The target is a minor tail protein from an unclassified Fromanvirus, possibly a single domain of it.

Target sequence: MSAFGNYEVVHDTFDYPSHQTDLEIPAPTGKVVLGCHVQHSGFAYRVKSDGSAMIVRNDSQPYSNVTYWMTVAEMGCTS

Starting binder sequence: GKILGSEEPESADTTFNVWAFNGLFALPVIIGDSEEDLEIIVELNLTKEEAIEKIRERFPEDVSKYVEDAVDEAEEKAKEKGPFVINVFINN

This is the structural model for those sequences.
Amino acid sequence: MSAFGNYEVVHDTFDYPSHQTDLEIPAPTGKVVLGCHVQHSGFAYRVKSDGSAMIVRNDSQPYSNVTYWMTVAEMGCTS
Amino acid sequence: GKILGSEEPESADTTFNVWAFNGLFALPVIIGDSEEDLEIIVELNLTKEEAIEKIRERFPEDVSKYVEDAVDEAEEKAKEKGPFVINVFINN
């Protein structure tokens, strides 16, 4: 029995058009974000407490084409 | 390493996550300074004891103690709310 299914790693880019705002990047449908990373040192990032999305924020300036990474999984069967 | 706490900082080098669900834990971490040096370590379905052991192996004592407190919080929250994650922010 397991609580967490197998994970996979995904990555893509996002545009951050307005600084000092929280931007949500949702998990793929049917999955949760286990962990996340933004490939830009100016960003703070976190996983929402239920795992539905990662949240990114930059207080200094907007950016485009910023790379993020997620480890994602389906939640395991609880039977 | 430097601990920034569980509150979202202005910036941080690493976010570490402690997941809890049904008495089991996941410790996903993504480490790296660049596209080519990214290291992804994901440990799933750990018992609490195993999770604490992995934390102590990976982090210096002062960081480990803080992350272990996050294990306790994640466990407590998961009993109430279902699958739950605590973010721990670390600055290198």

All structures here are computed rather than measured, so every effect on binding is a prediction.

## Variant 1

The binder swaps are E to D at position 8 and N to L at position 87. Loop residue E8 forms a salt bridge with target R46, while strand residue N87 touches R46 and hydrogen-bonds to the target V47 backbone. The variant ranks worse, and the starting design stays. No reliable binding pose emerges. Aspartate's shorter reach or leucine's inability to form side-chain hydrogen bonds could be responsible.

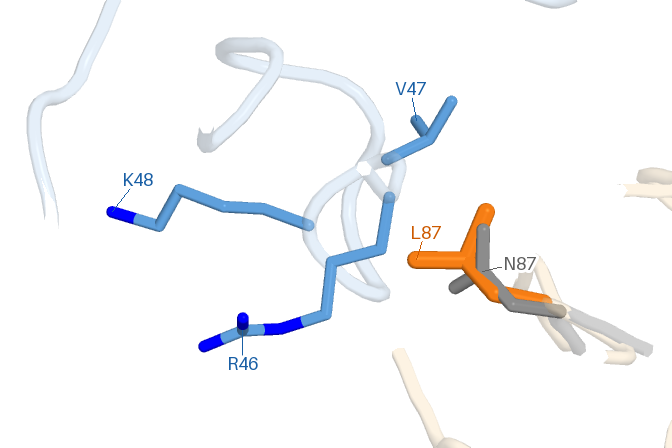
N to L at position 87 near target R46, V47 and K48, overlaid on the earlier pose (old side chain gray, new orange, target blue). Only one of the repeated predictions is pictured each time, with dashes for its possible hydrogen bonds; the description keeps to bonds found in a majority of the models.

## Variant 2

The swaps are I to T at position 30 and E to D at position 43, both in strands. I30 lies against target C36, H37 and W69; E43 has no lasting partner. The pair is predicted to be advantageous and enters the working design. T30 retains only H37, while binder S6 gains a backbone hydrogen bond to target R46 and binder P9 meets target A44 and Y45. The binder may settle differently, though neither swap can be credited alone.

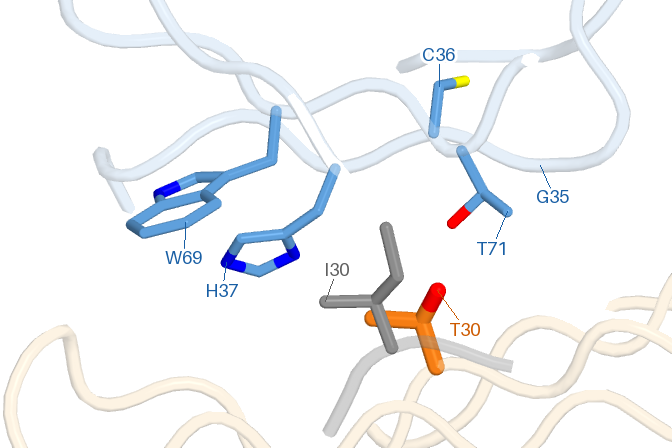
I to T at position 30, with target C36, H37 and W69.

## Variant 3

This variant changes T to S at position 14, which has no stable target contact, and P to T at position 28, which rests on target L34. It ranks better and becomes the working design. T28 still touches L34, S14 stays free, and binder W19 loses its hydrogen bond to the L34 backbone. Threonine may suit a strand better than proline, but the contacts do not explain the gain.

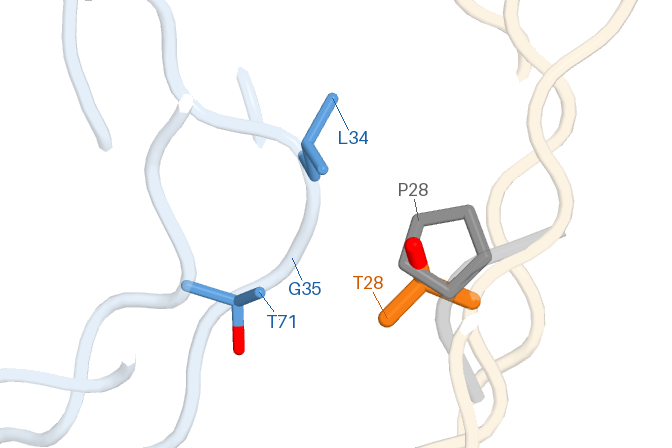
P to T at position 28, with target L34, G35 and T71.

## Variant 4

Two loop swaps are E to I at position 10 and L to I at position 38. E10 shares a backbone hydrogen bond with target Y45, and L38 contacts target H37 and W69. The pair is predicted to be tolerated, without gain, and is not kept. These contacts all persist, probably because one needs only the backbone and the others accept a similar hydrocarbon side chain.

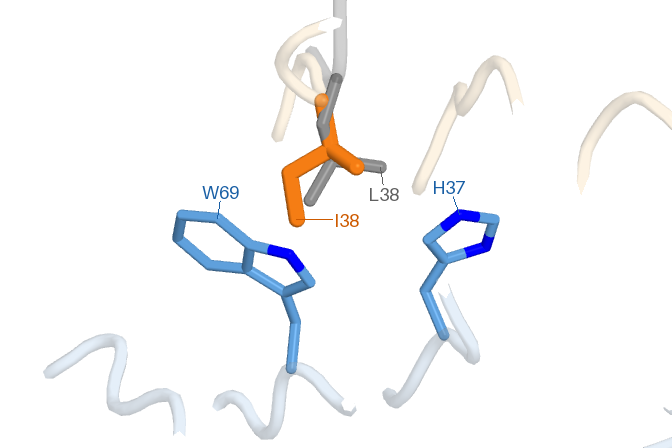
L to I at position 38, with target H37 and W69.

## Variant 5

The swaps are E to T at position 8, now near the like-charged target D22, and E to Q at position 10, backbone-bonded to target Y45. The ranking is essentially unchanged, so the working design stands. T8 hydrogen-bonds to the Y45 backbone, while Q10 only grazes target S41, F43 and A44. The loop appears to trade one attachment for another.

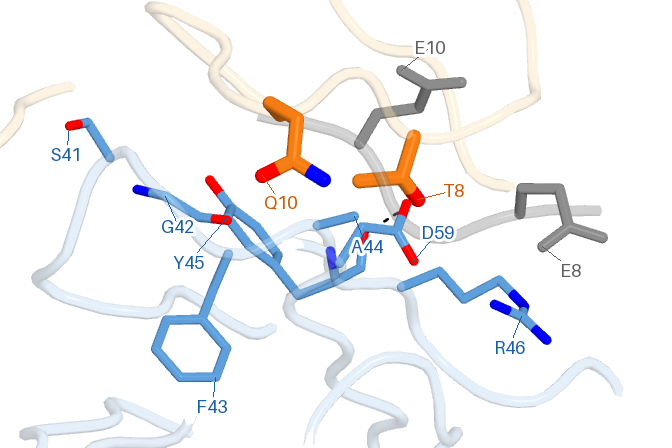
E to T at position 8 and E to Q at position 10 near target F43, A44 and Y45, with the old binder overlaid on the new pose.

## Variant 6

Here the swaps are E to A at position 8, near target D22, and N to K at position 17, a strand residue touching target L34. The variant is predicted to bind far worse and is dropped. A8 meets target Y45, K17 shifts to target V47, and binder P9 loses target A44, Y45 and R46. Since threonine can replace E8, losing that charge seems an insufficient explanation. Lysine may fit poorly among these nonpolar residues.

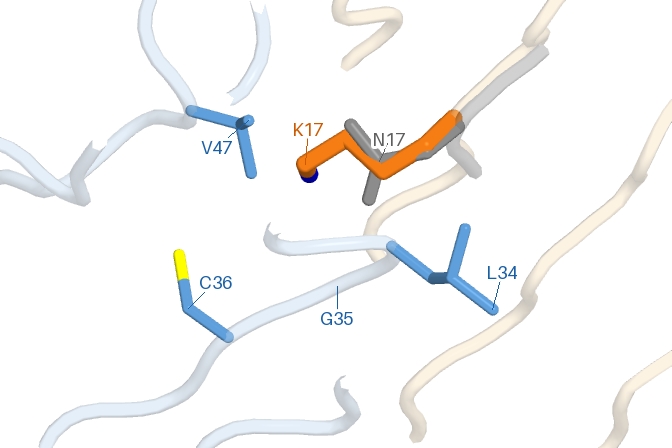
N to K at position 17, with target L34 and V47.

## Variant 7

The swaps are W to A at position 19 and N to V at position 87. Strand residue W19 spans target F4, V32, V33, L34, D50, G51 and M75; N87 touches target R46 and bonds to the V47 backbone. The variant ranks about level and is not adopted. A19 keeps only F4, and V87 only R46. New contacts, including binder F21 with target F4 and binder A26 with target L34, may compensate.

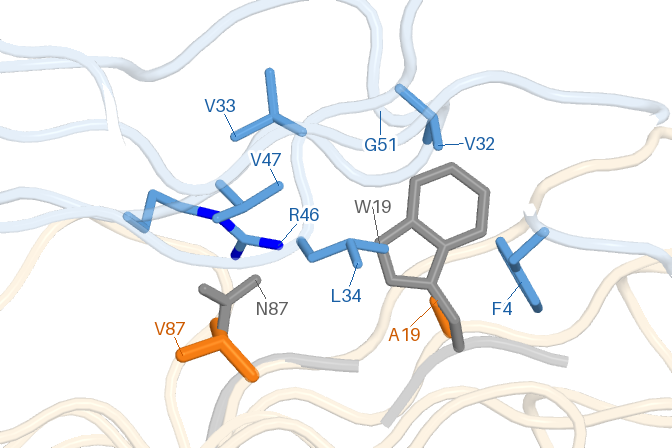
W to A at position 19 and N to V at position 87, with target F4, L34, R46 and V47.

## Variant 8

This variant changes E to T at position 7, a loop residue brushing target R46, and F to W at position 89, a strand residue against target Y45 and R46. The swaps are predicted to be neutral and are left out. T7 has no persistent contact, while W89 keeps R46. Either aromatic ring can plausibly lie along the arginine.

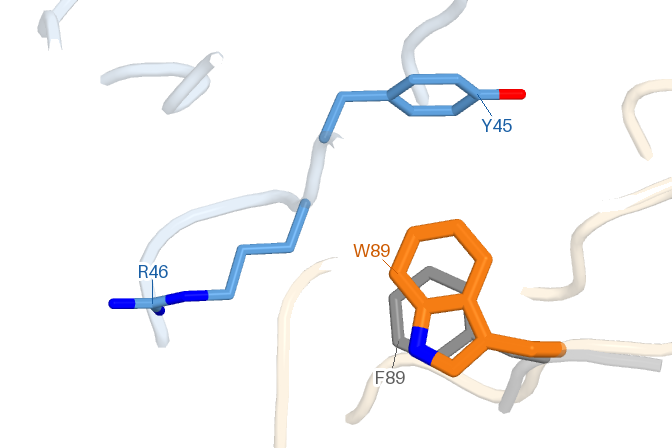
F to W at position 89, with target Y45 and R46.

## Variant 9

The loop swaps are P to M at position 9 and A to F at position 12. P9 nestles against target A44, Y45, R46 and R57; A12 skims Y45. Predicted binding hardly moves, and the working design stays. Neither new side chain engages the target, and binder E10 loses its backbone bond. These loop contacts may contribute little.

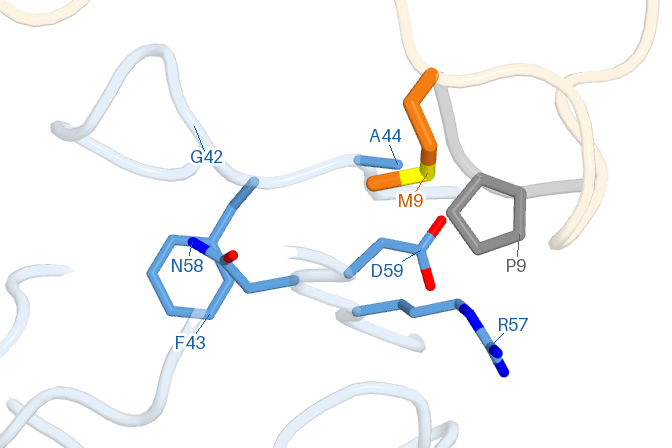
P to M at position 9 near target F43, A44 and R57, with the old binder overlaid on the new pose.

## Variant 10

Two strand swaps are L to H at position 24, which touches target S2 and A3, and T to D at position 28, which touches target L34. They are predicted to be tolerated but bring no advantage and are discarded. H24 retains A3; D28 contacts L34 and G35 and hydrogen-bonds to target T71. That bond may offset contacts lost by binder N17 and F21.

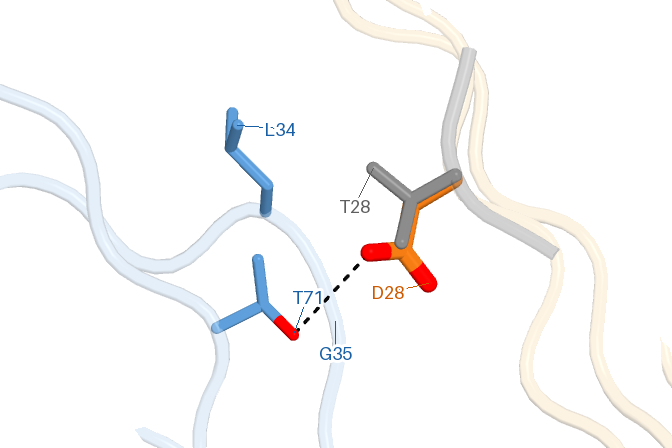
T to D at position 28, with target L34, G35 and T71.

## Variant 11

The swaps are P to W at position 83, a loop residue on target M75, and N to D at position 87, beside target R46 and V47. The variant ranks much the same and is not kept. W83 retains M75 and hydrogen-bonds to the target D50 backbone. D87 preserves the V47 backbone bond and forms a salt bridge with R46. The cost of stripping water from these groups may cancel their benefit.

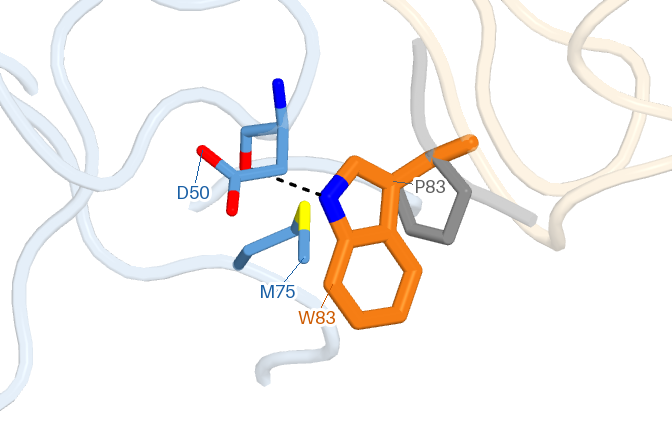
P to W at position 83, with target D50 and M75.

## Variant 12

This variant changes S to K at position 34, a loop residue grazing target Q39, and L to V at position 38, against target H37 and W69. No real change in binding is predicted, so the working design remains. K34 only brushes H37 and Q39, and V38 keeps both partners. This patch seems to accept branched nonpolar side chains of different sizes.

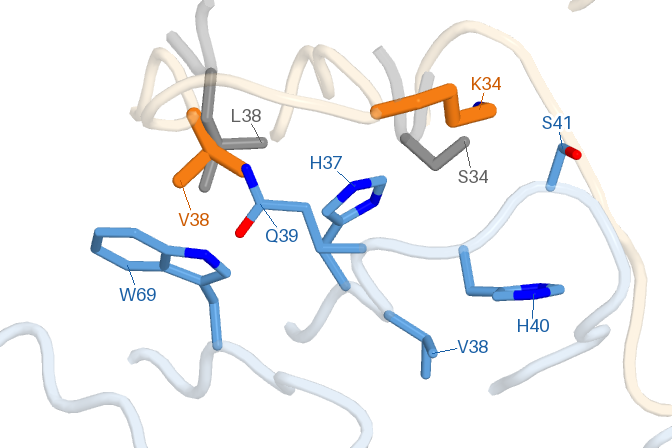
S to K at position 34 and L to V at position 38, with target H37, Q39 and W69.

## Variant 13

The swaps are P to F at position 83, on target M75, and F to V at position 89, on target Y45 and R46. The combination is predicted to be damaging and is rejected. F83 touches target D50 and M75, but V89 loses steady contact. Because tryptophan is tolerated at 83, the missing ring at 89 is the likelier cause.

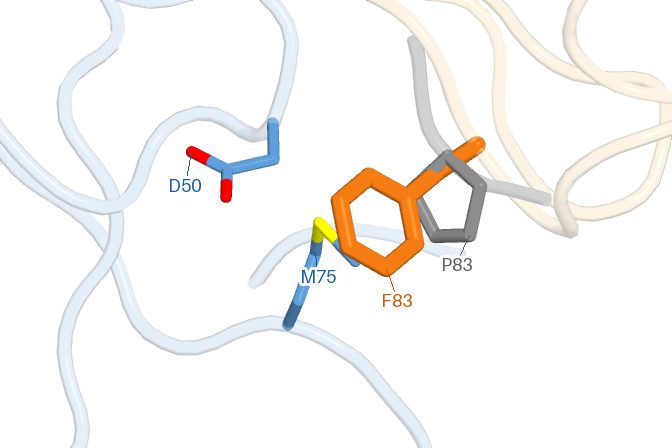
P to F at position 83, with target D50 and M75.

## Variant 14

The swaps are S to L at position 34, barely reaching target Q39, and N to Y at position 45. Strand residue N45 touches target S2 and F4 and hydrogen-bonds to the A3 and F4 backbone. The variant is predicted to bind better and becomes the working design. Binder L34 has no stable partner, while binder Y45 lies on target M75 and bonds to the target E74 backbone. Tyrosine's ring and hydroxyl may suit this site, but its effect is not isolated.

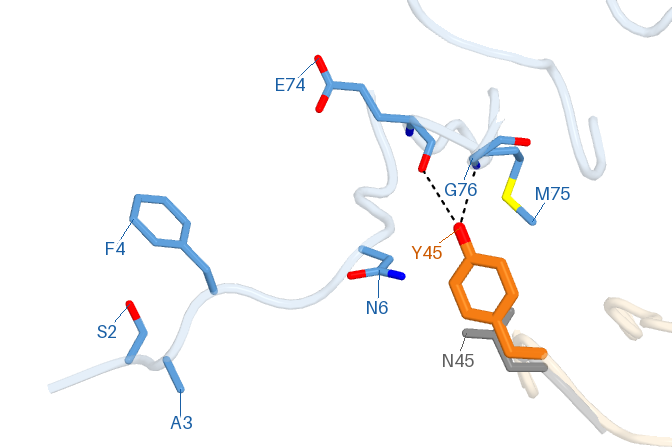
N to Y at position 45, with target A3, F4, E74 and M75.

## Variant 15

This variant changes T to H at position 30, against target H37, and E to H at position 35, a loop residue whose backbone bonds to target Q39. It ranks far worse and is dropped. The model finds no dependable pose. A histidine ring may crowd the site at 30, although position 35 could also contribute.

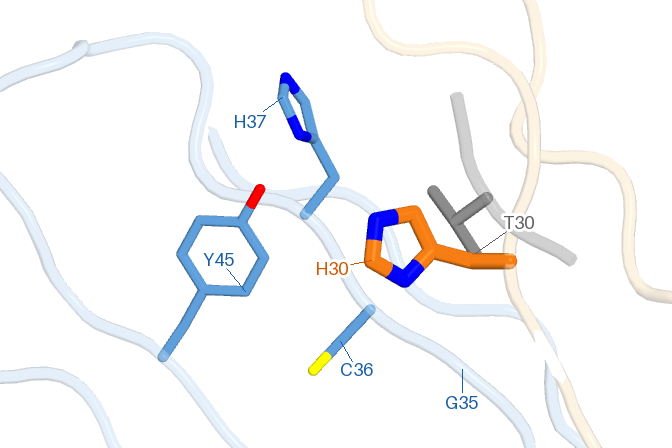
T to H at position 30, with target C36, H37 and Y45.

## Variant 16

The strand swaps are A to K at position 26, on target L34, and I to K at position 31, which has no lasting target contact. They are predicted to be severely damaging and are not retained. The binder's placement becomes uncertain. Lysine might disturb the interface at 26 or the binder's own fold at 31.

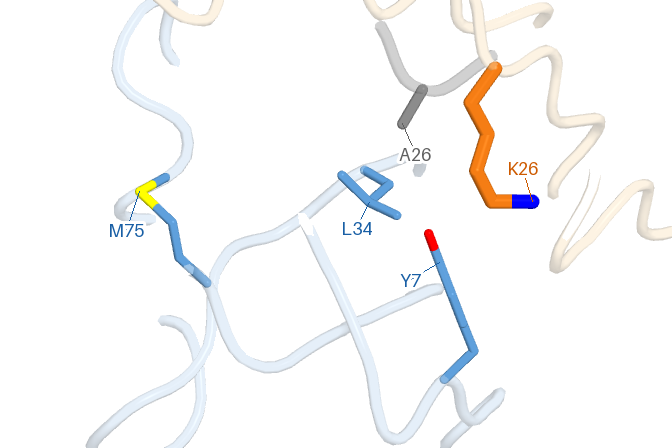
A to K at position 26, with target Y7, L34 and M75.

## Variant 17

The swaps are A to K at position 26, again on target L34, and Y to N at position 45, which contacts target E74 and M75. The variant ranks about equal, leaving the working design unchanged. K26 touches L34, and N45 regains its bond to the target F4 backbone. Lysine can thus fit at 26, at least alongside N45, which casts suspicion on position 31 in variant 16. Tyrosine at 45 also appears replaceable.

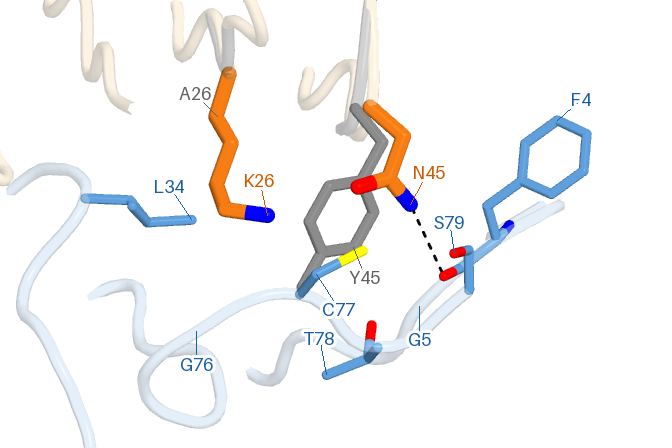
Y to N at position 45 and A to K at position 26, with target F4, L34 and G76.

## Final design

The best design is variant 14, which ranks far better than the start and has a confidently predicted interface. It carries S14, T28, T30, L34, D43 and Y45.

Final binder sequence: GKILGSEEPESADSTFNVWAFNGLFALTVTIGDLEEDLEIIVDLYLTKEEAIEKIRERFPEDVSKYVEDAVDEAEEKAKEKGPFVINVFINN

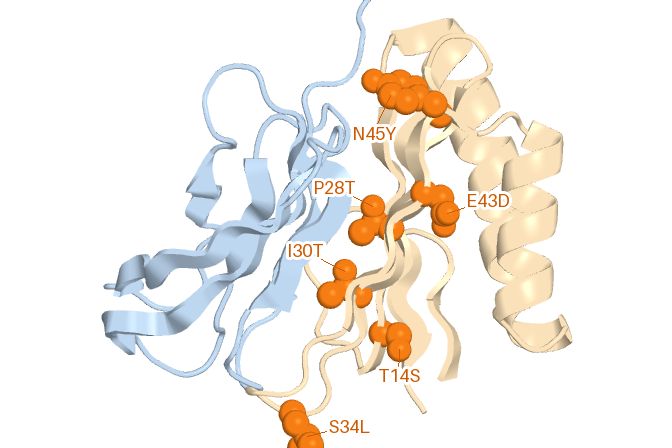
The final complex, with the target pale blue, the binder pale orange and changed side chains as orange spheres.

The predictions favor a binder whose strands cover the target's nonpolar surface and bond to its exposed backbone. Binder positions 17, 19, 26 and 28 surround target L34, with threonine favored at 28 and aspartate tolerated. Threonine also suits 30, beside target H37. Branched nonpolar residues fit at 38, against target W69, and at 40, 42 and 44, along target V9 and Y7. Position 45 accepts tyrosine or asparagine, each able to bond to target backbone.

Binder V85 pairs with the target S49 backbone, position 87 accepts asparagine, aspartate or valine, and 89 appears to need an aromatic ring against target R46. The loop at 7 to 12 tolerates many swaps, and the large side chain at 19 seems dispensable.

The predictions argue against valine at 89, lysine at 17 or 31, histidines at 30 and 35, and D8 combined with L87. Each was tested within a pair, so individual blame remains an inference.